Sequence changes in a minibinder against an Rrf2 family regulator

The target is an Rrf2 family transcriptional regulator from Gemmatimonadota.

Target sequence: MRITTWAEYGLICALHLSRRLGEGPVTGRDLAARERLPADYVEQILLRLRRAGIVSSTRGAKGGYVLARDPEEVTVREVISASEHGTFDLHCVSHPVAEERCSESQNCSIRPVWMMLQQRIDDALESVRLSDLLLDESEVRARVGLPVLQD

Starting minibinder sequence: SGLTPEQEEQIEFFFENSESFFPSLPYYAYLIYLDFLDDVEAGGDIEEIRKDFIEGMEKALGMRERAKENYPKQHKELLEKIARENAENQ

Folding the sequences together gives this model.
């Protein structure tokens, strides 16, 4: 299992708008050109982020997208979930082996292990904010508990 | 919801193939339709709401046409799947 292209592009779009907070609306075309992303993907992602309340849009010739919430209030988990479905879909939740074997009425000693792993992934992604991603890579590494490779 | 069975199937196909560009277009169009419904309920200018909906659908159509040119194999596979499912309903 892996983070999808939709999730990665969603984070890039949300981060771009976070960097431009206070500069007024950003068009999807301008964002796509500056981040070198496929324009049609960016348009779909921005609509998904807007439906989720992460971005807002304005109409007209000066229209575009802005971040709708303070970057300190937006989690990486939220952006990934809005951009795609199933950040890390564990087998028993999304793809049961068999309906009868994997039903809630069946005793399964394996299911709690997958549910615990899913929760730890979700908790990790909820602990990181868009505002954290505005920092340099070395500072982000320190915040998420990874080695600082370069100063 | 107002979605046809074919539209619901295409949205489900998108979730199963989230890295593929083609299946995402029915979902994009569905979200534009939800915006239209929200705007009508909010009581805005109906001509502006209609214009916005048409512009959104024209964007979705443009994306579909570009995808046909850029991903012809994926487009052919989609058409074959639809044809098989229509035959199964007979």

All structures described here are computed, and every effect on binding is a prediction that no experiment has tested.

The first round combines P23E, in the binder's first helix, with K51Q, in its second. Neither original residue holds a steady contact with the target. The variant outperforms the starting design in silico and becomes the current lead. The new side chains also lack target partners, but the binder shifts, bringing its Ile11 against target Trp114 and its Phe13 against target His91 and His95. Removing a proline may make the helix more regular, although the two changes cannot be credited separately.

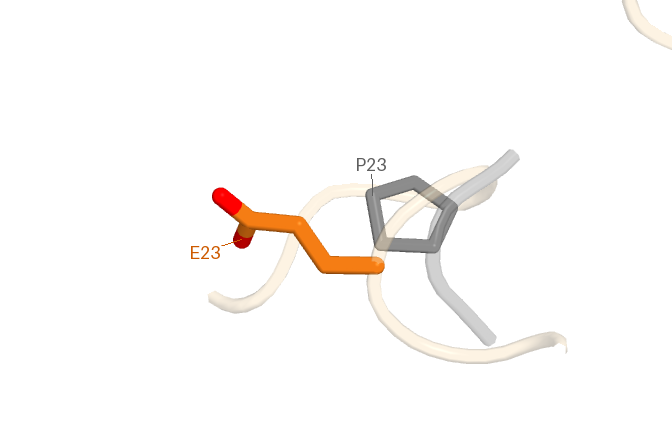
The P23E site, with the old side chain gray and the new one orange; target residues, blue in close-ups, are too distant to appear here. Here and below, any dashes link polar atoms that lie close in one sampled model; a bond that most other predictions lack is treated as absent in the text.

The next change, I49V, trims a methyl group from a second-helix residue that does not engage the target. The variant performs on a par with the current lead and is not kept. Val49 likewise has no partner, and a new contact between binder Glu6 and target Val97 brings no evident benefit.

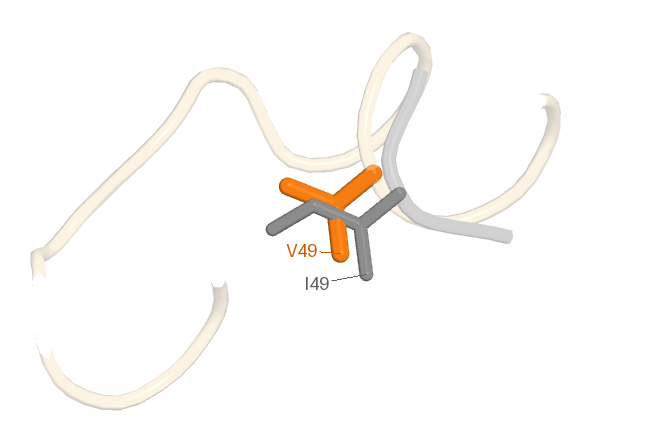
The I49V site, with no target residue near enough to draw.

Round three makes Y27R in the first helix, where the tyrosine rests against target Arg48 and His85. In silico, this design underperforms the current lead by a wide margin, and it cannot be placed reliably on the target. Losing the aromatic packing is a plausible cause, perhaps aggravated by a positive charge beside target Arg48.

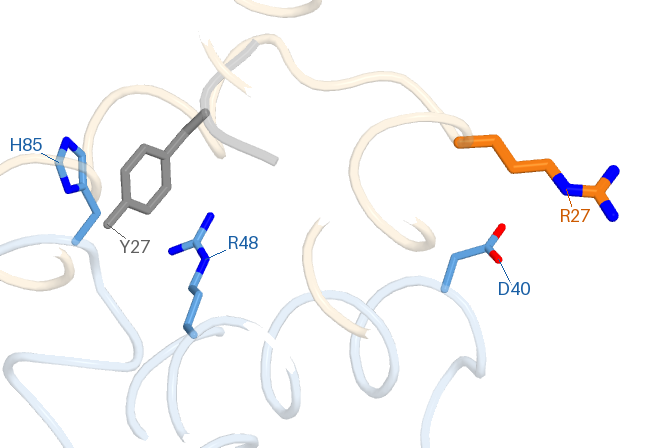
Y27R with target Asp40, Arg48 and His85.

N17D introduces a negative charge at a first-helix position that only grazes target Thr4. Computed performance is essentially unchanged, so the current lead stands. The aspartate brushes the same threonine just as lightly, suggesting that the position contributes little in this pose.

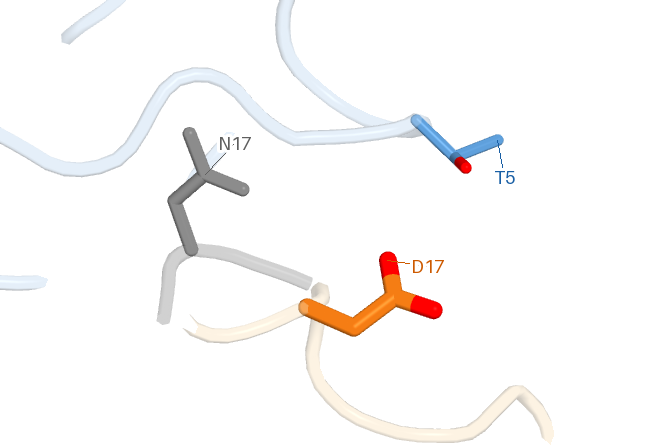
N17D with target Thr5.

Round five returns to binder Tyr27 with Y27N, placing a small neutral amide where the ring meets target Arg48 and His85. The variant heavily underperforms the current lead in silico and has no dependable pose. Because neutral and charged replacements both fare badly, loss of the ring is a better common explanation than charge repulsion.

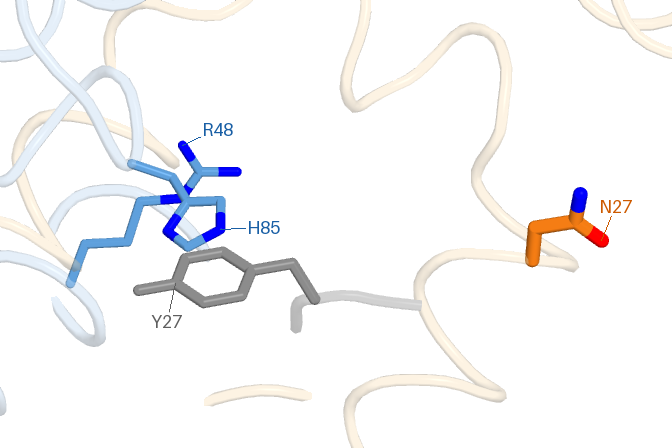
Y27N with target Arg48 and His85.

F14V shrinks a first-helix phenylalanine that lies against target Leu90. The prediction is level with the current lead, and the change is set aside. Val14 retains that contact and adds target His91, while binder Gln7 meets target Ile110. A smaller hydrophobic side chain appears sufficient here, though the added contacts confer no advantage.

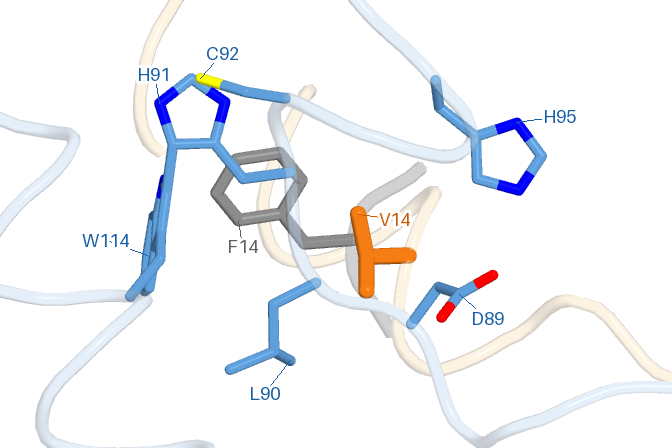
F14V amid target residues including Leu90, His91, His95 and Trp114.

Round seven pairs F13H with L31F, both in the first helix. Binder Phe13 touches target His91 and His95, and binder Leu31 nestles among target Leu47, Arg48 and Arg51. The pair underperforms the current lead severely in silico, leaving the binding mode unresolved. A rigid ring may be too bulky for the leucine's niche, but the more polar histidine at position 13 could also contribute.

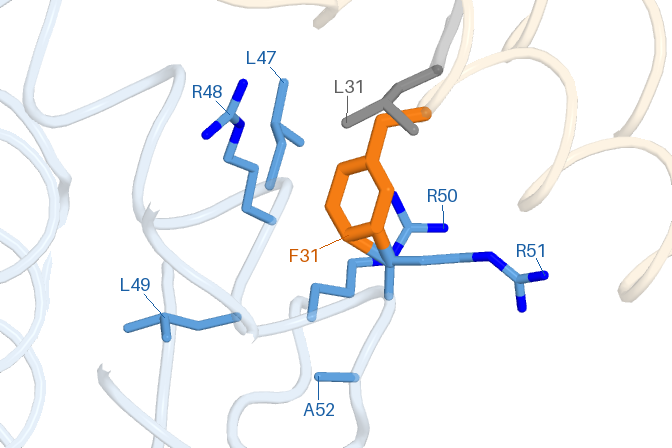
L31F beside the target segment from Leu47 to Ala52.

N17Y and E19V are then made together in the first helix. Binder Asn17 skims target Thr4, whereas binder Glu19 forms a salt bridge with target Arg48 and a backbone hydrogen bond with target Trp6. This combination greatly underperforms the current lead in silico. The binder moves, its Tyr17 meets target Pro38, and its Val19 finds no lasting partner. Binder Ile11 and Phe13 also lose the contacts gained in round one. Either the missing salt bridge or the bulk of the tyrosine could drive this rearrangement.

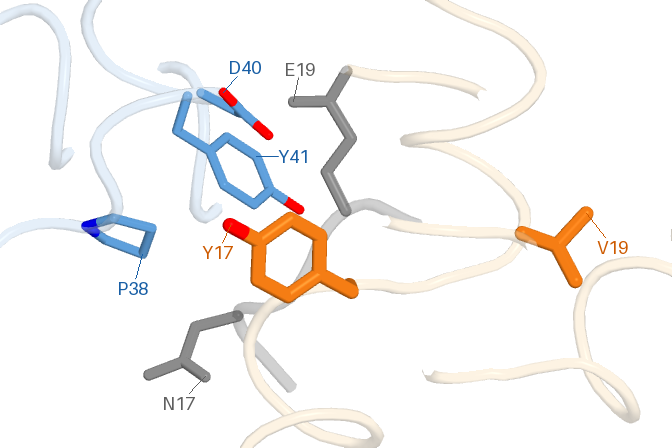
N17Y and E19V with target Pro38, Asp40 and Tyr41.

Round nine makes H75L, replacing a second-helix histidine that has no stable contact with the target. By a large margin, the variant outperforms the current lead in silico and takes its place, carrying P23E and K51Q with it. Leu75 does not engage the target either, yet the pose changes. Binder Asn17 and Ser20 now form hydrogen bonds with target Thr5 and Trp6, respectively, and binder Tyr28 reaches target Glu43. Meanwhile, binder Ile11 and Phe13 leave target Trp114, His91 and His95. The effect seems indirect: leucine favors helices and may alter the binder's internal packing, although the contacts do not establish this.

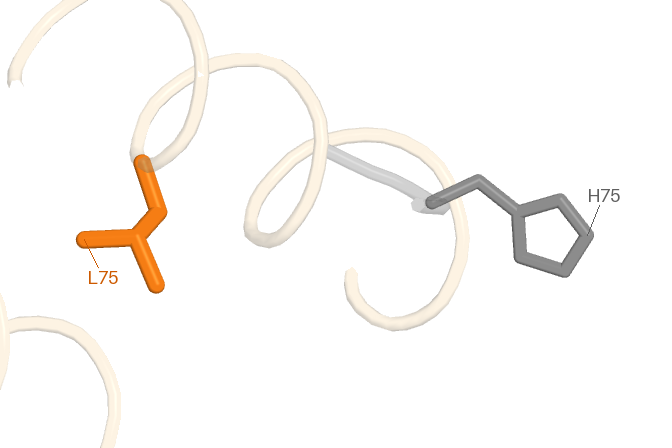
The H75L site, with no target residue within drawing range.

On this background, Y27R is combined with D35S in the first helix. Binder Tyr27 still lies against target Arg48 and His85, and binder Asp35 forms salt bridges with target Arg50 and Arg51. The result underperforms the current lead sharply in silico, with no trustworthy placement. Y27R was damaging alone on the earlier lead, so the outcome says little about the separate cost of losing the aspartate.

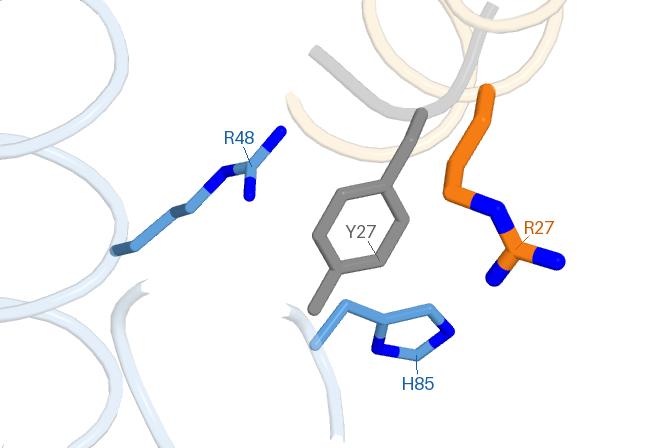
Y27R with target Arg48 and His85.

Round eleven, I32A, cuts back a first-helix isoleucine that packs against target Leu47. With this single change, the design greatly underperforms the current lead in silico, and no well-defined complex emerges. Alanine is probably too short to maintain the hydrophobic contact, and it may also leave a gap in the binder's own packing.

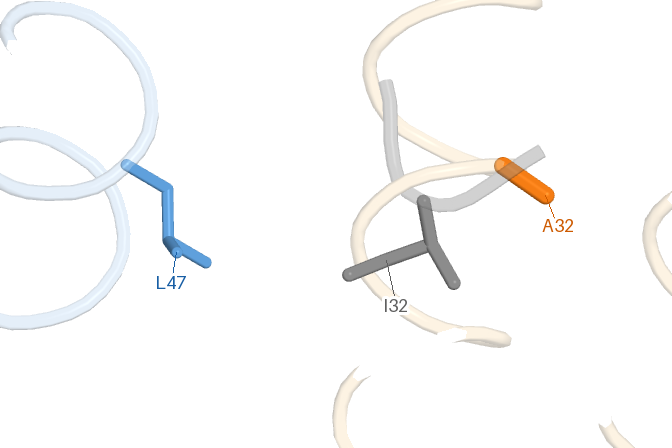
I32A with target Leu47.

S24I replaces a first-helix serine that sits against target Trp6 and forms a hydrogen bond with target Gln44. The variant markedly underperforms the current lead in silico. Ile24 still touches the tryptophan, but the hydrogen bond is gone. The site seems to suit a small polar group, since a branched hydrocarbon takes more room while offering the glutamine no bonding partner.

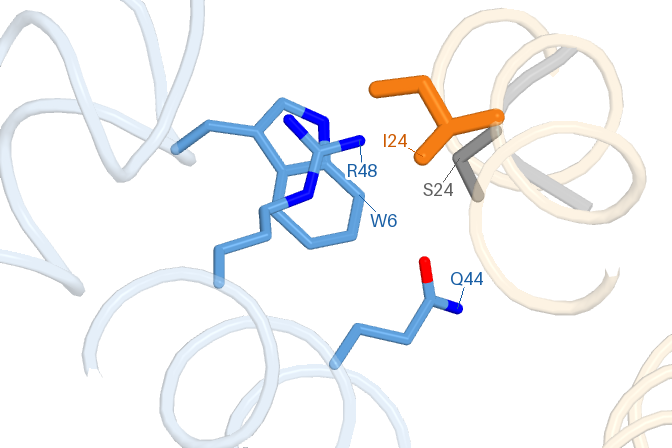
S24I with target Trp6, Gln44 and Arg48.

Round thirteen alters both helices through D35A and K59H. Binder Asp35 pairs with target Arg50 and Arg51, and binder Lys59 with target Glu43. In silico, the double change underperforms the current lead by a long way, and its position on the target is uncertain. Neither alanine nor a mostly neutral histidine is likely to sustain those salt bridges, but the share of each in the loss is unknown.

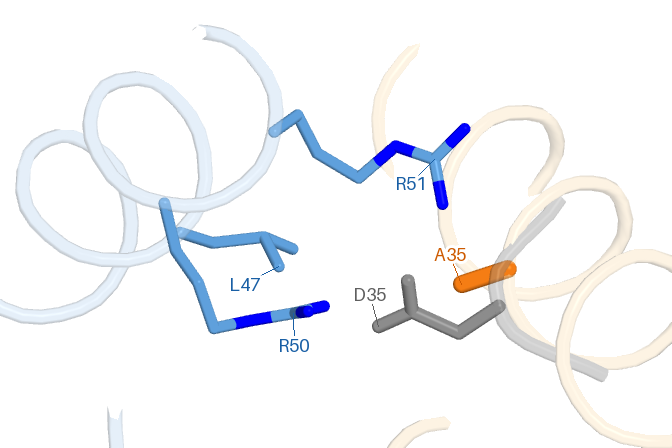
D35A with target Leu47, Arg50 and Arg51.

Y28V and D35Q follow, both in the first helix. Binder Tyr28 spans target Glu43, Gln44 and Leu47, two turns from the salt bridges that binder Asp35 makes with target Arg50 and Arg51. This variant strongly underperforms the current lead in silico and yields no credible pose. Valine lacks the ring's reach and glutamine lacks the charge, so either could be responsible. Every variant without Asp35 has fared poorly, though always with a second change.

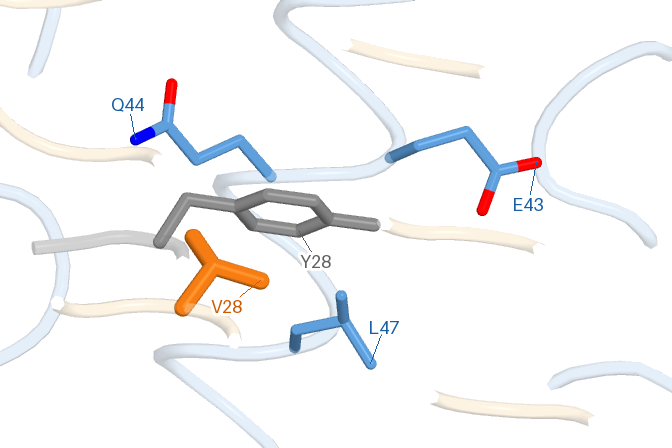
Y28V with target Glu43, Gln44 and Leu47.

Round fifteen joins F21N to R66G. In the binder's first helix, Phe21 contacts target Trp6, Asp40 and Tyr41; in its second, Arg66 forms a salt bridge with the same Asp40. Together the changes leave the design badly underperforming the current lead in silico, without a reliable bound arrangement. They presumably strip both aromatic packing and charge pairing from one patch, and glycine may also loosen the helix.

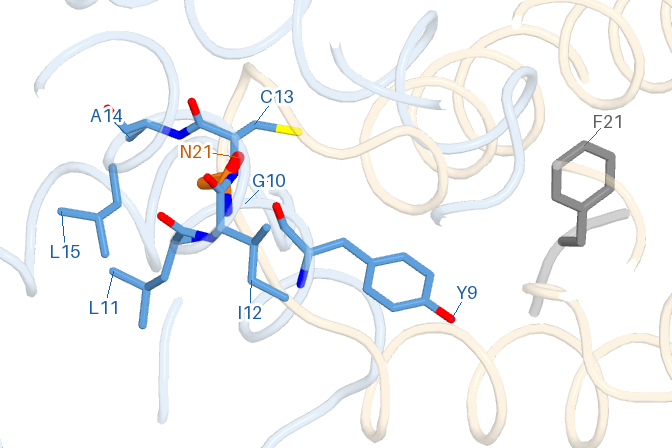
F21N with the target segment from Tyr9 to Leu15.

N70D is next combined with L75H, which restores the original histidine. Neither Asn70 nor Leu75, both in the binder's second helix, keeps a contact with the target. The variant underperforms the current lead in silico, and the gap is large. The pose shifts, with binder Asp70 close to the similarly charged target Asp40. The contacts gained in round nine disappear, while binder Phe15 meets target Met1, binder Ser18 meets target Thr4, and binder Glu19 regains its backbone hydrogen bond with target Trp6. This fits a role for Leu75 in setting the pose, but repulsion between the aspartates may also matter.

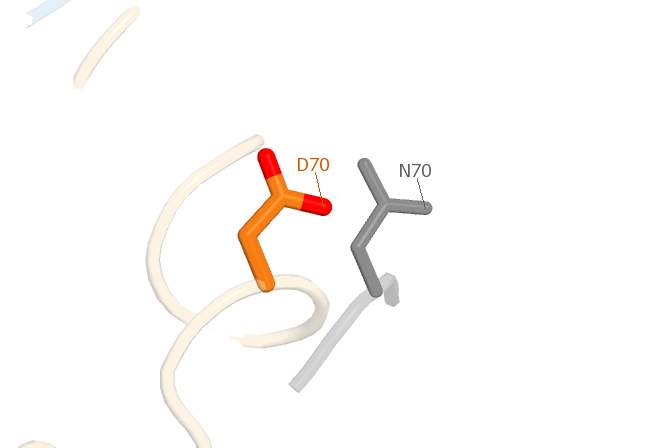
The N70D site, shown without target residues.

Round seventeen makes E58Q and R64Y at two second-helix positions without persistent target contacts. The variant roughly matches the current lead in silico and is not adopted. Neither new side chain engages the target, which may explain why removing these charges is tolerated.

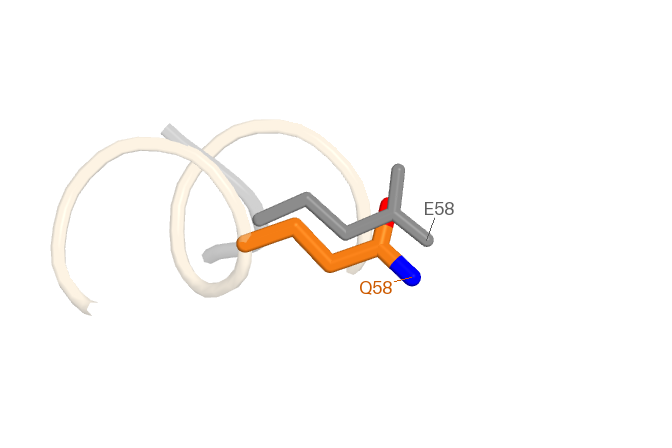
The E58Q site, with no target residue close enough to show.

The best design overall is that of round nine, which carries P23E, K51Q and H75L. It far outperforms the starting design in silico, and its interface is predicted with confidence, although none of the three changed residues makes steady contact with the target.

Final sequence: SGLTPEQEEQIEFFFENSESFFESLPYYAYLIYLDFLDDVEAGGDIEEIRQDFIEGMEKALGMRERAKENYPKQLKELLEKIARENAENQ

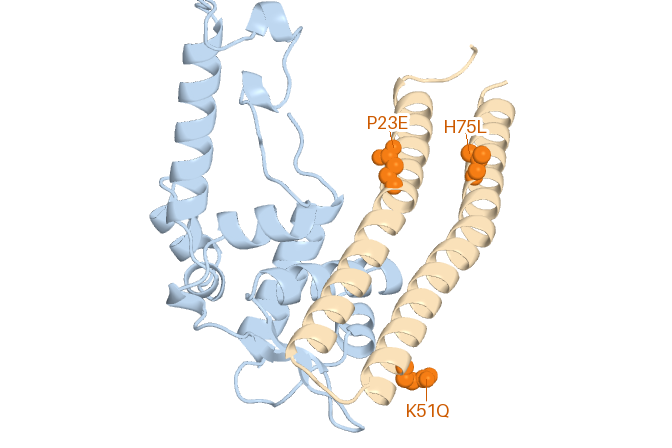
The whole final complex, with the target pale blue, the binder pale orange and side chains that differ from the start as orange spheres.

The predictions favor a binder whose first helix lays aromatic and aliphatic side chains along the target surface from Asp40 to Arg51. The clearest evidence comes from single changes, which support an aromatic ring at binder position 27 against target Arg48 and His85, a substantial hydrophobic side chain at 32 against target Leu47, and a small hydrogen-bonding residue at 24 beside target Trp6 and Gln44. Binder Phe21, Tyr28 and Leu31 extend this surface, though each was altered only as part of a pair. Polar residues at binder positions 17 and 20 add hydrogen bonds to target Thr5 and Trp6.

Around this core, the modeled interface favors complementary charges. Binder Asp35 pairs with target Arg50 and Arg51, binder Asp38 with target Arg51, and binder Glu48 and Asp52 with target Arg59, while binder Lys59 and Arg66 meet target Glu43 and Asp40, respectively. Away from the interface, leucine is preferred to histidine at binder position 75. The predictions argue against shrinking the central packing residues or putting hydrophobic bulk at position 24 and, less certainly, against enlarging binder Leu31, removing salt bridges or placing an acidic side chain near target Asp40.